# Fitting an antibody Fv to a bacterial DUF433 protein

A helical surface that mixes acidic side chains with small hydrophobic ones poses an awkward chemical problem. A binder has to cover the nonpolar patches while compensating nearby carboxylates for the water they lose. That was the situation at this site on a bacterial DUF433 domain-containing protein.

Target sequence: MHQARQQIAPGIEAGPDLVSGTPVLQGTRIPIWAVVRALVDLGSIEEVARSYEVEPEQIKQALSYTADVLEDIRVGVLT

Starting Fv: VH: EVQLQQSGPVLVKPGASVKISCKASGYTFTNDKMHWVRQSNGKSLEWIGRIFPLVDLASYKHNFKDKASLTVDKSSSTAYMELHSLTSEDSAVYYCARGLLDYWGQGTTLTVSS VL: QAVVTQESALTTSPGETVTLTCRSSTGAITTSNYVNWVQEKPDHLFTGLIAGISYRLPGVPARFSGSLIGDKAALTITGAQTEDEAIYFCALKVGYLWVFGGGTKLTVL

Backbone model:
Amino acid sequence: MHQARQQIAPGIEAGPDLVSGTPVLQGTRIPIWAVVRALVDLGSIEEVARSYEVEPEQIKQALSYTADVLEDIRVGVLT
Amino acid sequence: EVQLQQSGPVLVKPGASVKISCKASGYTFTNDKMHWVRQSNGKSLEWIGRIFPLVDLASYKHNFKDKASLTVDKSSSTAYMELHSLTSEDSAVYYCARGLLDYWGQGTTLTVSS
Amino acid sequence: QAVVTQESALTTSPGETVTLTCRSSTGAITTSNYVNWVQEKPDHLFTGLIAGISYRLPGVPARFSGSLIGDKAALTITGAQTEDEAIYFCALKVGYLWVFGGGTKLTVL
């Protein structure tokens, strides 16, 4: 059975073959944790988007997904 | 005290558009997502979508993608839902709700009548 | 499309323990699911009770608890009070979308 990329949130994909199952930006191999780190380093959504050659919307989607995951942890949902 | 204050009831004709507001107070508006939900015939609840005010990012249930547009005004801590191309099937009470569905607005009754 | 099913109505008495359930048509509800419970009182007064199956939201009375019972999510009121007469909805997160149950009308006599 082919285990292709699966959209798990708007603009976010995961799959067993993608960065050890780590969520990535849709259509890329860029892990969401790397997007968060890049935001800290570069200080703007626009600069991170430019650096990864993606749309600013995709960086916003990564932030939204990250907030969801942290909320899941707060309320005890196992992911 | 967290409060979500919605705009008043609306009566419109089919084909119209309306914009419903939800003014938040008692918390940092950008810290939480805002959900929109409707209740038809005093019965079932339908999730319409959500907006993350920090980055102005909206996400929608598929069947509402062309029906609803979610926006925010961070300076006034207000979320908005615009509903387009209204039909009688859109008559419902519309609610905003904070990210954990913990605090809800009082509801906005929309009546679409020919 | 997931369908979320709840009891349409339940009756209890002050001081009794009552349990409301929430079932998904797509399979068992597990600890990896996100299930919220909300209360609707007269005149459209909605208040959240439980998030993520068992997380009691701040300010919610301790008599309300969320859990899993078999393949369903459950809301238990231990020592029901007359003010608990309300409609209770569960909401199941499916992917990034939410699906609400039909609501349970709880009567406290």

Every complex was modeled, and every binding outcome was a prediction rather than a measurement. Numbering ran sequentially along each chain, without an antibody scheme. Each round was built on and compared with the baseline, the best design up to that point.

## Round 1: heavy-chain arginine 50 to methionine; light-chain tyrosine 55 to tryptophan

Computed binding went down sharply, so the starting design stayed the baseline. Heavy-chain Arg50 had formed a salt bridge with target Asp68, and light-chain Tyr55 had rested against target Val75. Losing the positive charge was a plausible cause, but the variant could not be placed reliably.

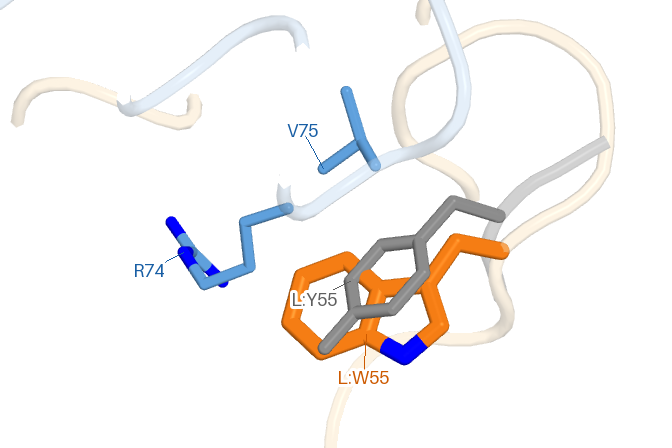
Light-chain tyrosine 55 to tryptophan, with the old side chain gray, the new one orange, and target Arg74 and Val75 blue. Only one of the repeated predictions is pictured each time, with dashes for its possible hydrogen bonds; the text follows the consensus of the predictions, so the two can differ.

## Round 2: heavy-chain phenylalanine 52 to serine; light-chain glycine 52 to threonine and tyrosine 96 to serine

This was a far poorer predicted binder and was dropped. Heavy-chain Phe52 had covered target Ser64 and Ala67, while light-chain Tyr96 had covered target Ala9 and Pro10. Serines probably could not replace those rings, although no dependable complex emerged to show it.

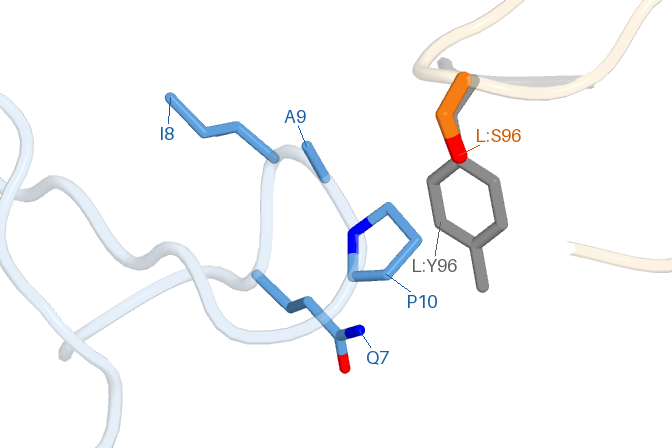
Light-chain tyrosine 96 to serine, overlaid on the baseline pose near target Ala9 and Pro10.

## Round 3: light-chain serine 32 to phenylalanine, tyrosine 34 to asparagine and glycine 52 to leucine

The variant came out far behind in the prediction and was discarded. Light-chain Tyr34 had lain against target Asp72, Val75 and Val77, while the two small residues had only grazed the target's C-terminal stretch. Added bulk may have crowded that stretch, but the new geometry was uncertain.

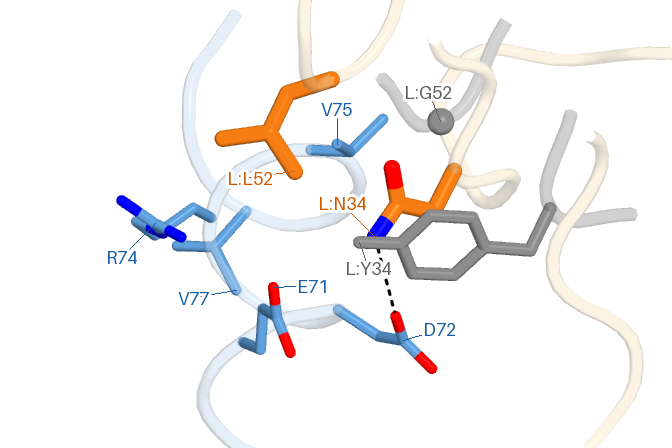
Light-chain tyrosine 34 to asparagine and glycine 52 to leucine, near target Asp72, Val75 and Val77.

## Round 4: heavy-chain phenylalanine 52 to tryptophan; light-chain lysine 93 to arginine

Computed binding went up, and both edits entered the baseline. Heavy-chain Trp52 kept the contacts with target Ser64 and Ala67, and its larger ring also reached Leu63. Light-chain Arg93 formed a salt bridge with target Asp72, which the lysine had only brushed. Broader packing, better charge pairing or both could have accounted for the gain.

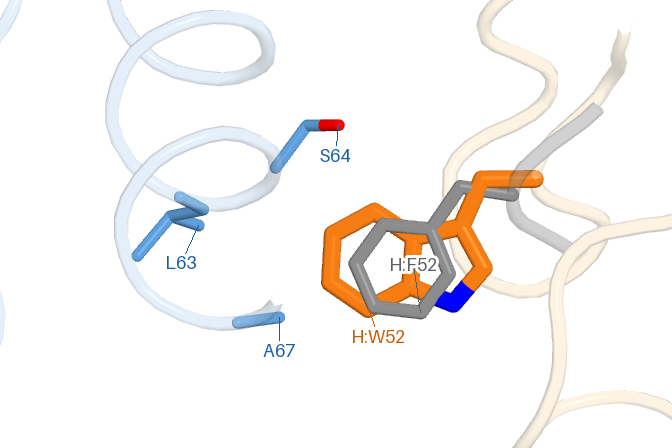
Heavy-chain phenylalanine 52 to tryptophan, beside target Leu63, Ser64 and Ala67.

## Round 5: heavy-chain tryptophan 52 to tyrosine; light-chain asparagine 33 to histidine

The predicted effect was strongly negative, and neither edit was kept. Heavy-chain Tyr52 hydrogen-bonded to target Asp68 and the Ser64 backbone but gave up Leu63 and Ala67. Heavy-chain Lys33 also lost its hold on target Ser64 while gaining a salt bridge to Glu71. Light-chain residue 33 skimmed target Val77 either way, so the heavy-chain rearrangement seemed the likelier cause, despite its new polar contacts.

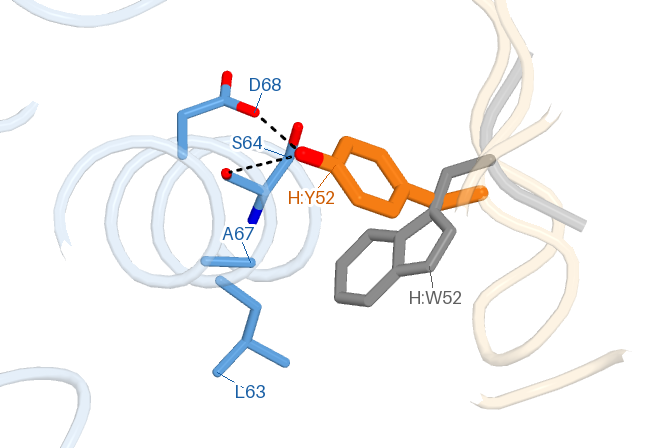
Heavy-chain tryptophan 52 to tyrosine, with target Leu63, Ser64, Ala67 and Asp68.

## Round 6: light-chain alanine 51 to lysine, glycine 52 to asparagine, tyrosine 55 to leucine and tyrosine 96 to histidine

Computed binding fell steeply, leaving the baseline unchanged. Light-chain Tyr55 had been hydrogen-bonding to target Arg74, which a leucine side chain cannot do, and light-chain Tyr96 had met target Ala9 and Pro10. The other edits enlarged small residues beside target Val75. Without a trustworthy complex, the cause remained open.

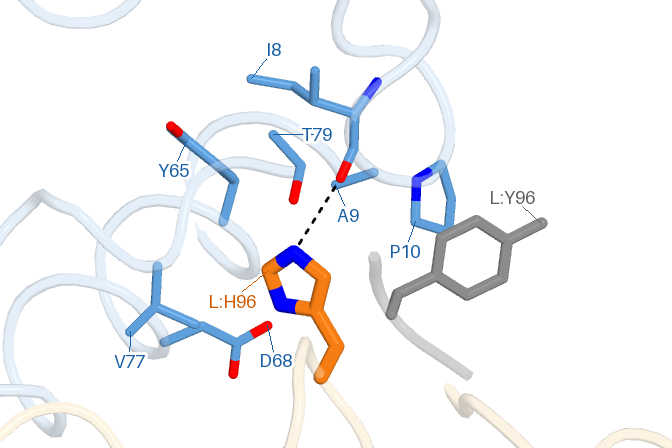
Light-chain tyrosine 96 to histidine, near target Ala9, Pro10 and Tyr65.

## Round 7: heavy-chain leucine 100 to valine; light-chain glycine 52 to proline, tyrosine 55 to proline and tyrosine 96 to lysine

A much poorer predicted binder resulted, and it was set aside. Heavy-chain Leu100 had leaned on target Glu71, and both tyrosines had supplied aromatic packing. Two prolines might also have distorted the second light-chain binding loop, though the model offered no reliable arrangement to inspect.

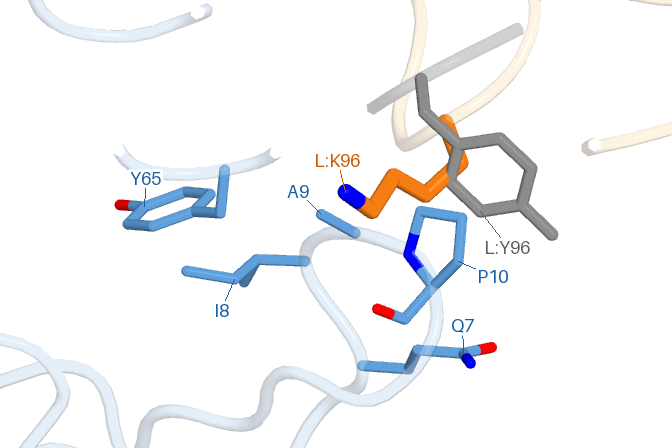
Light-chain tyrosine 96 to lysine, superimposed on the baseline pose near target Ala9, Pro10 and Tyr65.

## Round 8: heavy-chain lysine 33 to tyrosine and valine 55 to isoleucine; light-chain arginine 93 to lysine

The prediction put this variant far behind, so the baseline stood. Heavy-chain Lys33 had hydrogen-bonded to target Ser64 and paired with Asp68, a double role that neutral tyrosine was unlikely to fill. Heavy-chain Val55 had contacted target Lys60, and light-chain Arg93 target Asp72. The replacements' contacts could not be established.

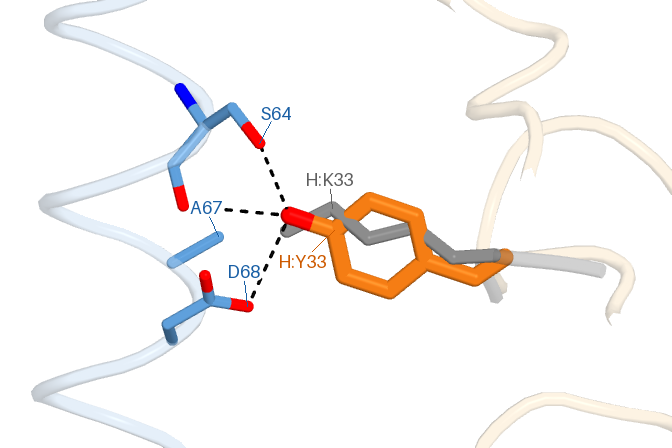
Heavy-chain lysine 33 to tyrosine, beside target Ser64, Ala67 and Asp68.

## Round 9: heavy-chain asparagine 31 to serine and lysine 33 to methionine; light-chain asparagine 33 to histidine and arginine 93 to lysine

Computed binding went far down, and nothing was carried forward. Heavy-chain Met33, roughly lysine-shaped but uncharged, lost the hydrogen bonds to target Ser64 and the salt bridge to Asp68. Packing against target Ala67 and Ala9 also disappeared. Light-chain Lys93 still paired with target Asp72, and the other two positions remained peripheral, which suggested that the missing heavy-chain ammonium group mattered most.

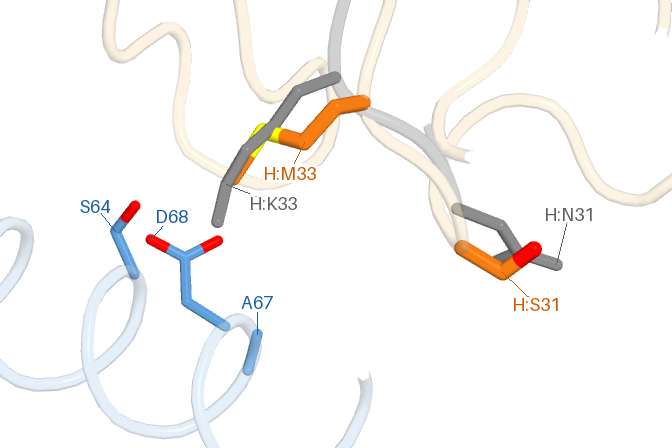
Heavy-chain lysine 33 to methionine and asparagine 31 to serine, with target Ser64, Ala67 and Asp68.

## Round 10: heavy-chain aspartate 32 to tyrosine, serine 59 to tyrosine and leucine 100 to histidine; light-chain tyrosine 55 to tryptophan

These edits had a large negative predicted effect and were dropped. Heavy-chain Asp32 and Leu100 had sat by target Glu71, heavy-chain Ser59 by target Pro10, and light-chain Tyr55 by target Arg74 and Val75. The new rings may have been hard to accommodate, but their placement was unresolved.

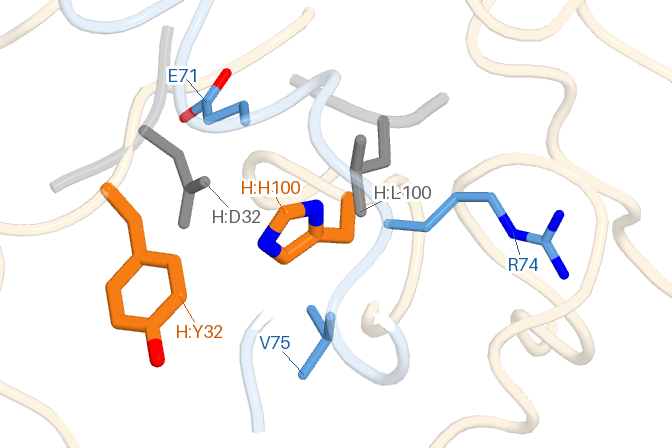
Heavy-chain leucine 100 to histidine and aspartate 32 to tyrosine, near target Glu71, Arg74 and Val75.

## Round 11: heavy-chain aspartate 32 to serine; light-chain serine 32 to glycine, leucine 57 to phenylalanine and glycine 95 to glutamine

This was a better predicted binder, and all four edits joined the baseline. Heavy-chain Ser32 removed a negative charge near target Glu71, presumably easing repulsion. Where glycine had hardly reached target Ile8, light-chain Gln95 settled against it and hydrogen-bonded to the target's Gln7 backbone.

Light-chain Tyr96 also traded target Pro10 for contact with Tyr65 and a hydrogen bond to Asp72. The other two edits made no new contacts, and no single edit could be given the credit.

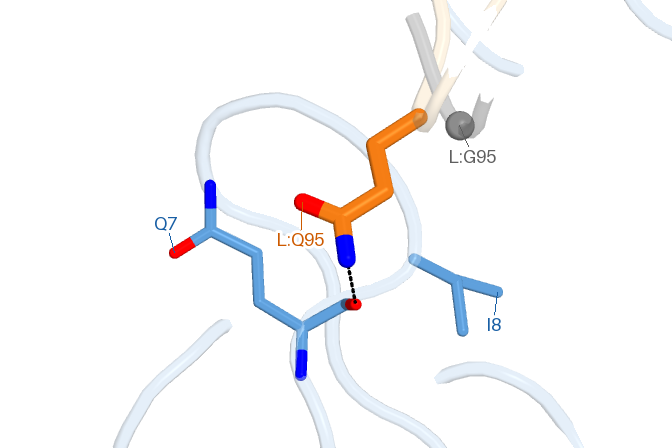
Light-chain glycine 95 to glutamine, beside target Gln7 and Ile8.

## Round 12: heavy-chain leucine 100 to alanine; light-chain tyrosine 55 to glutamate

Computed binding dropped heavily, and the baseline held. Heavy-chain Ala100 no longer reached target Glu71. Light-chain Glu55 hydrogen-bonded to target Thr79 but abandoned Arg74 and Val75, while light-chain Tyr34 lost target Val75 and Val77. The new hydrogen bond apparently could not repay so much lost packing.

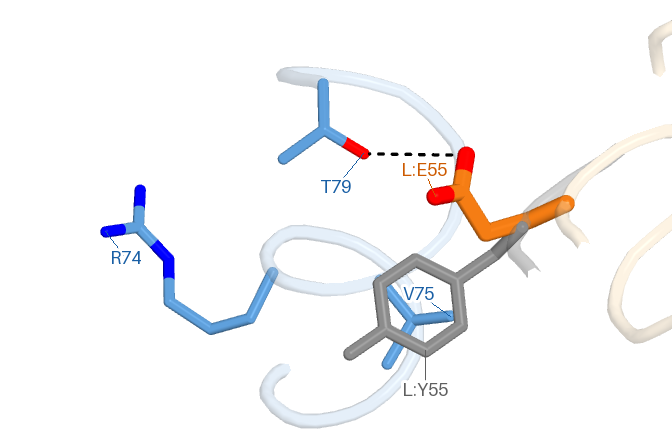
Light-chain tyrosine 55 to glutamate, with target Arg74, Val75 and Thr79.

## Round 13: light-chain tyrosine 34 to serine, isoleucine 53 to threonine and tryptophan 98 to tyrosine

The variant came out ahead in the prediction and became the baseline. Light-chain Ser34 kept target Val77 but released Asp72 and Val75, and light-chain Tyr96 now pressed against that aspartate. The other edited positions had no lasting target contact before or after.

The smaller residues may have given light-chain Tyr96 room, though the contacts did not fully explain the gain. At least in this background, the ring also removed in round 3 was dispensable.

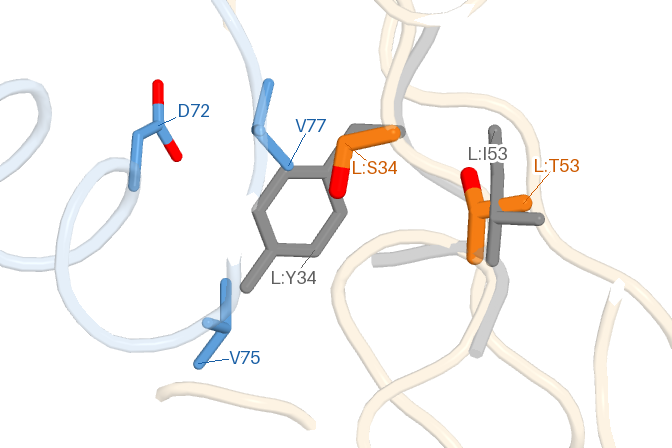
Light-chain tyrosine 34 to serine and isoleucine 53 to threonine, near target Asp72, Val75 and Val77.

## Round 14: light-chain threonine 31 to alanine, tyrosine 55 to leucine, glutamine 95 to histidine and tyrosine 96 to arginine

The predicted effect was severely negative, so the edits were discarded. Light-chain Tyr96 had nestled among target Ala9, Tyr65, Asp68 and Asp72, and the other three residues had engaged both ends of the target chain. Arginine suited the nearby acids in charge but perhaps not in shape. No credible complex was available to check this.

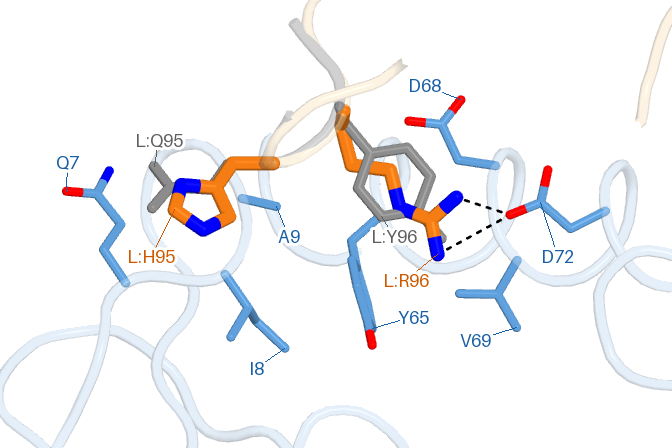
Light-chain tyrosine 96 to arginine and glutamine 95 to histidine, with target Gln7, Ile8, Tyr65 and Asp72.

## Round 15: heavy-chain lysine 33 to glutamine and serine 59 to aspartate; light-chain tyrosine 96 to glycine

Computed binding went down, and the baseline was retained. Heavy-chain Gln33 preserved a hydrogen bond to target Ser64 but not the Asp68 salt bridge, while heavy-chain residue 59 stayed against target Pro10. Light-chain Gly96 left only glancing contacts, and packing on target Ala67 and Ile8 was lost elsewhere. The missing charge and ring were both plausible causes.

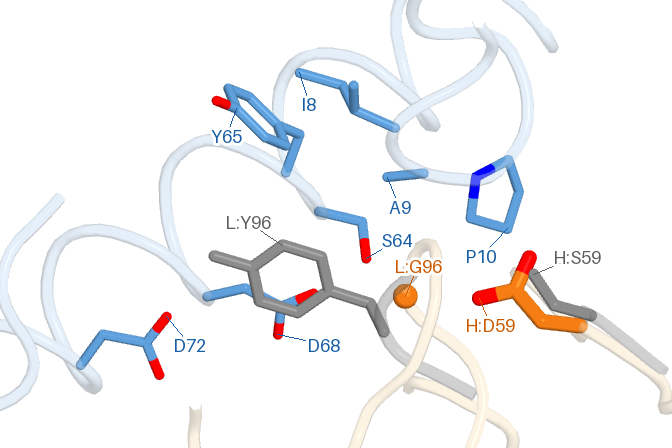
Light-chain tyrosine 96 to glycine and heavy-chain serine 59 to aspartate, near target Pro10, Tyr65, Asp68 and Asp72.

## Round 16: heavy-chain leucine 57 to isoleucine and leucine 100 to isoleucine; light-chain glycine 52 to arginine and tyrosine 96 to lysine

This combination was a far poorer predicted binder and went no further. Heavy-chain Leu57 had spanned target Glu57, Lys60 and Gln61, and heavy-chain Leu100 had touched target Glu71. The light-chain edits removed a well-packed ring and introduced a bulky charge at a position beside target Val75 and Val77. Either might have hurt, but the binding geometry was undetermined.

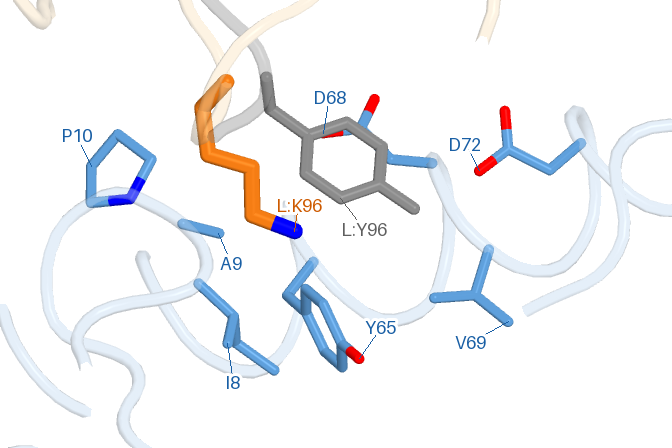
Light-chain tyrosine 96 to lysine, laid over the baseline pose near target Tyr65, Asp68 and Asp72.

## Round 17: heavy-chain arginine 50 to lysine; light-chain threonine 31 to glutamate, glycine 52 to serine and arginine 93 to lysine

The design came out far behind in the prediction and was not kept. Both lysines preserved their salt bridges, but heavy-chain Lys50 lacked arginine's hydrogen bond to target Ser64. Light-chain Glu31 lost the packing and backbone hydrogen bond with target Leu78. Light-chain Ser52 gained closer contact with target Val75, while light-chain Tyr55 lost its bond to target Arg74. Keeping the charge pairs was apparently not enough.

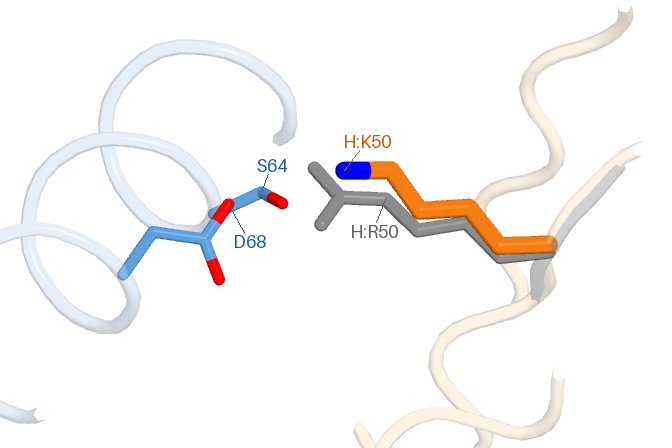
Heavy-chain arginine 50 to lysine, beside target Ser64 and Asp68.

## The resulting design

The round 13 design was the best overall and a far better predicted binder than the start. It carried all the edits from rounds 4, 11 and 13, and its interface was modeled with confidence.

Final Fv: VH: EVQLQQSGPVLVKPGASVKISCKASGYTFTNSKMHWVRQSNGKSLEWIGRIWPLVDLASYKHNFKDKASLTVDKSSSTAYMELHSLTSEDSAVYYCARGLLDYWGQGTTLTVSS VL: QAVVTQESALTTSPGETVTLTCRSSTGAITTGNSVNWVQEKPDHLFTGLIAGTSYRFPGVPARFSGSLIGDKAALTITGAQTEDEAIYFCALRVQYLYVFGGGTKLTVL

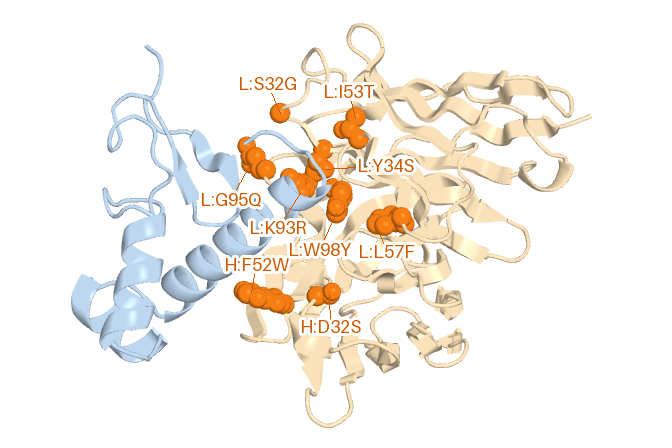
The final complex, with the target pale blue, the binder pale orange and side chains that differ from the start as orange spheres.

## What this target wanted from a binder

The predictions favored well-placed positive side chains along the acidic helix: heavy-chain Lys33 and Arg50 at target Ser64 and Asp68, and light-chain Arg93 at target Asp72, where lysine could also pair. Around them, they favored broad rings at heavy-chain Trp52 and light-chain Tyr55 and Tyr96, with aliphatic packing from heavy-chain Val55, Leu57 and Leu100. Light-chain Thr31 and Gln95 held the target's backbone at Leu78 and Gln7, respectively.

The preferred design also had small, neutral residues at heavy-chain position 32 and light-chain positions 34 and 52. Because edits always came in groups, these individual preferences remained inferences. The predictions consistently disfavored combinations that neutralized heavy-chain Lys33 or Arg50, shrank the ring at heavy-chain position 52, or replaced heavy-chain Leu100 or light-chain Gly52, Tyr55 or Tyr96.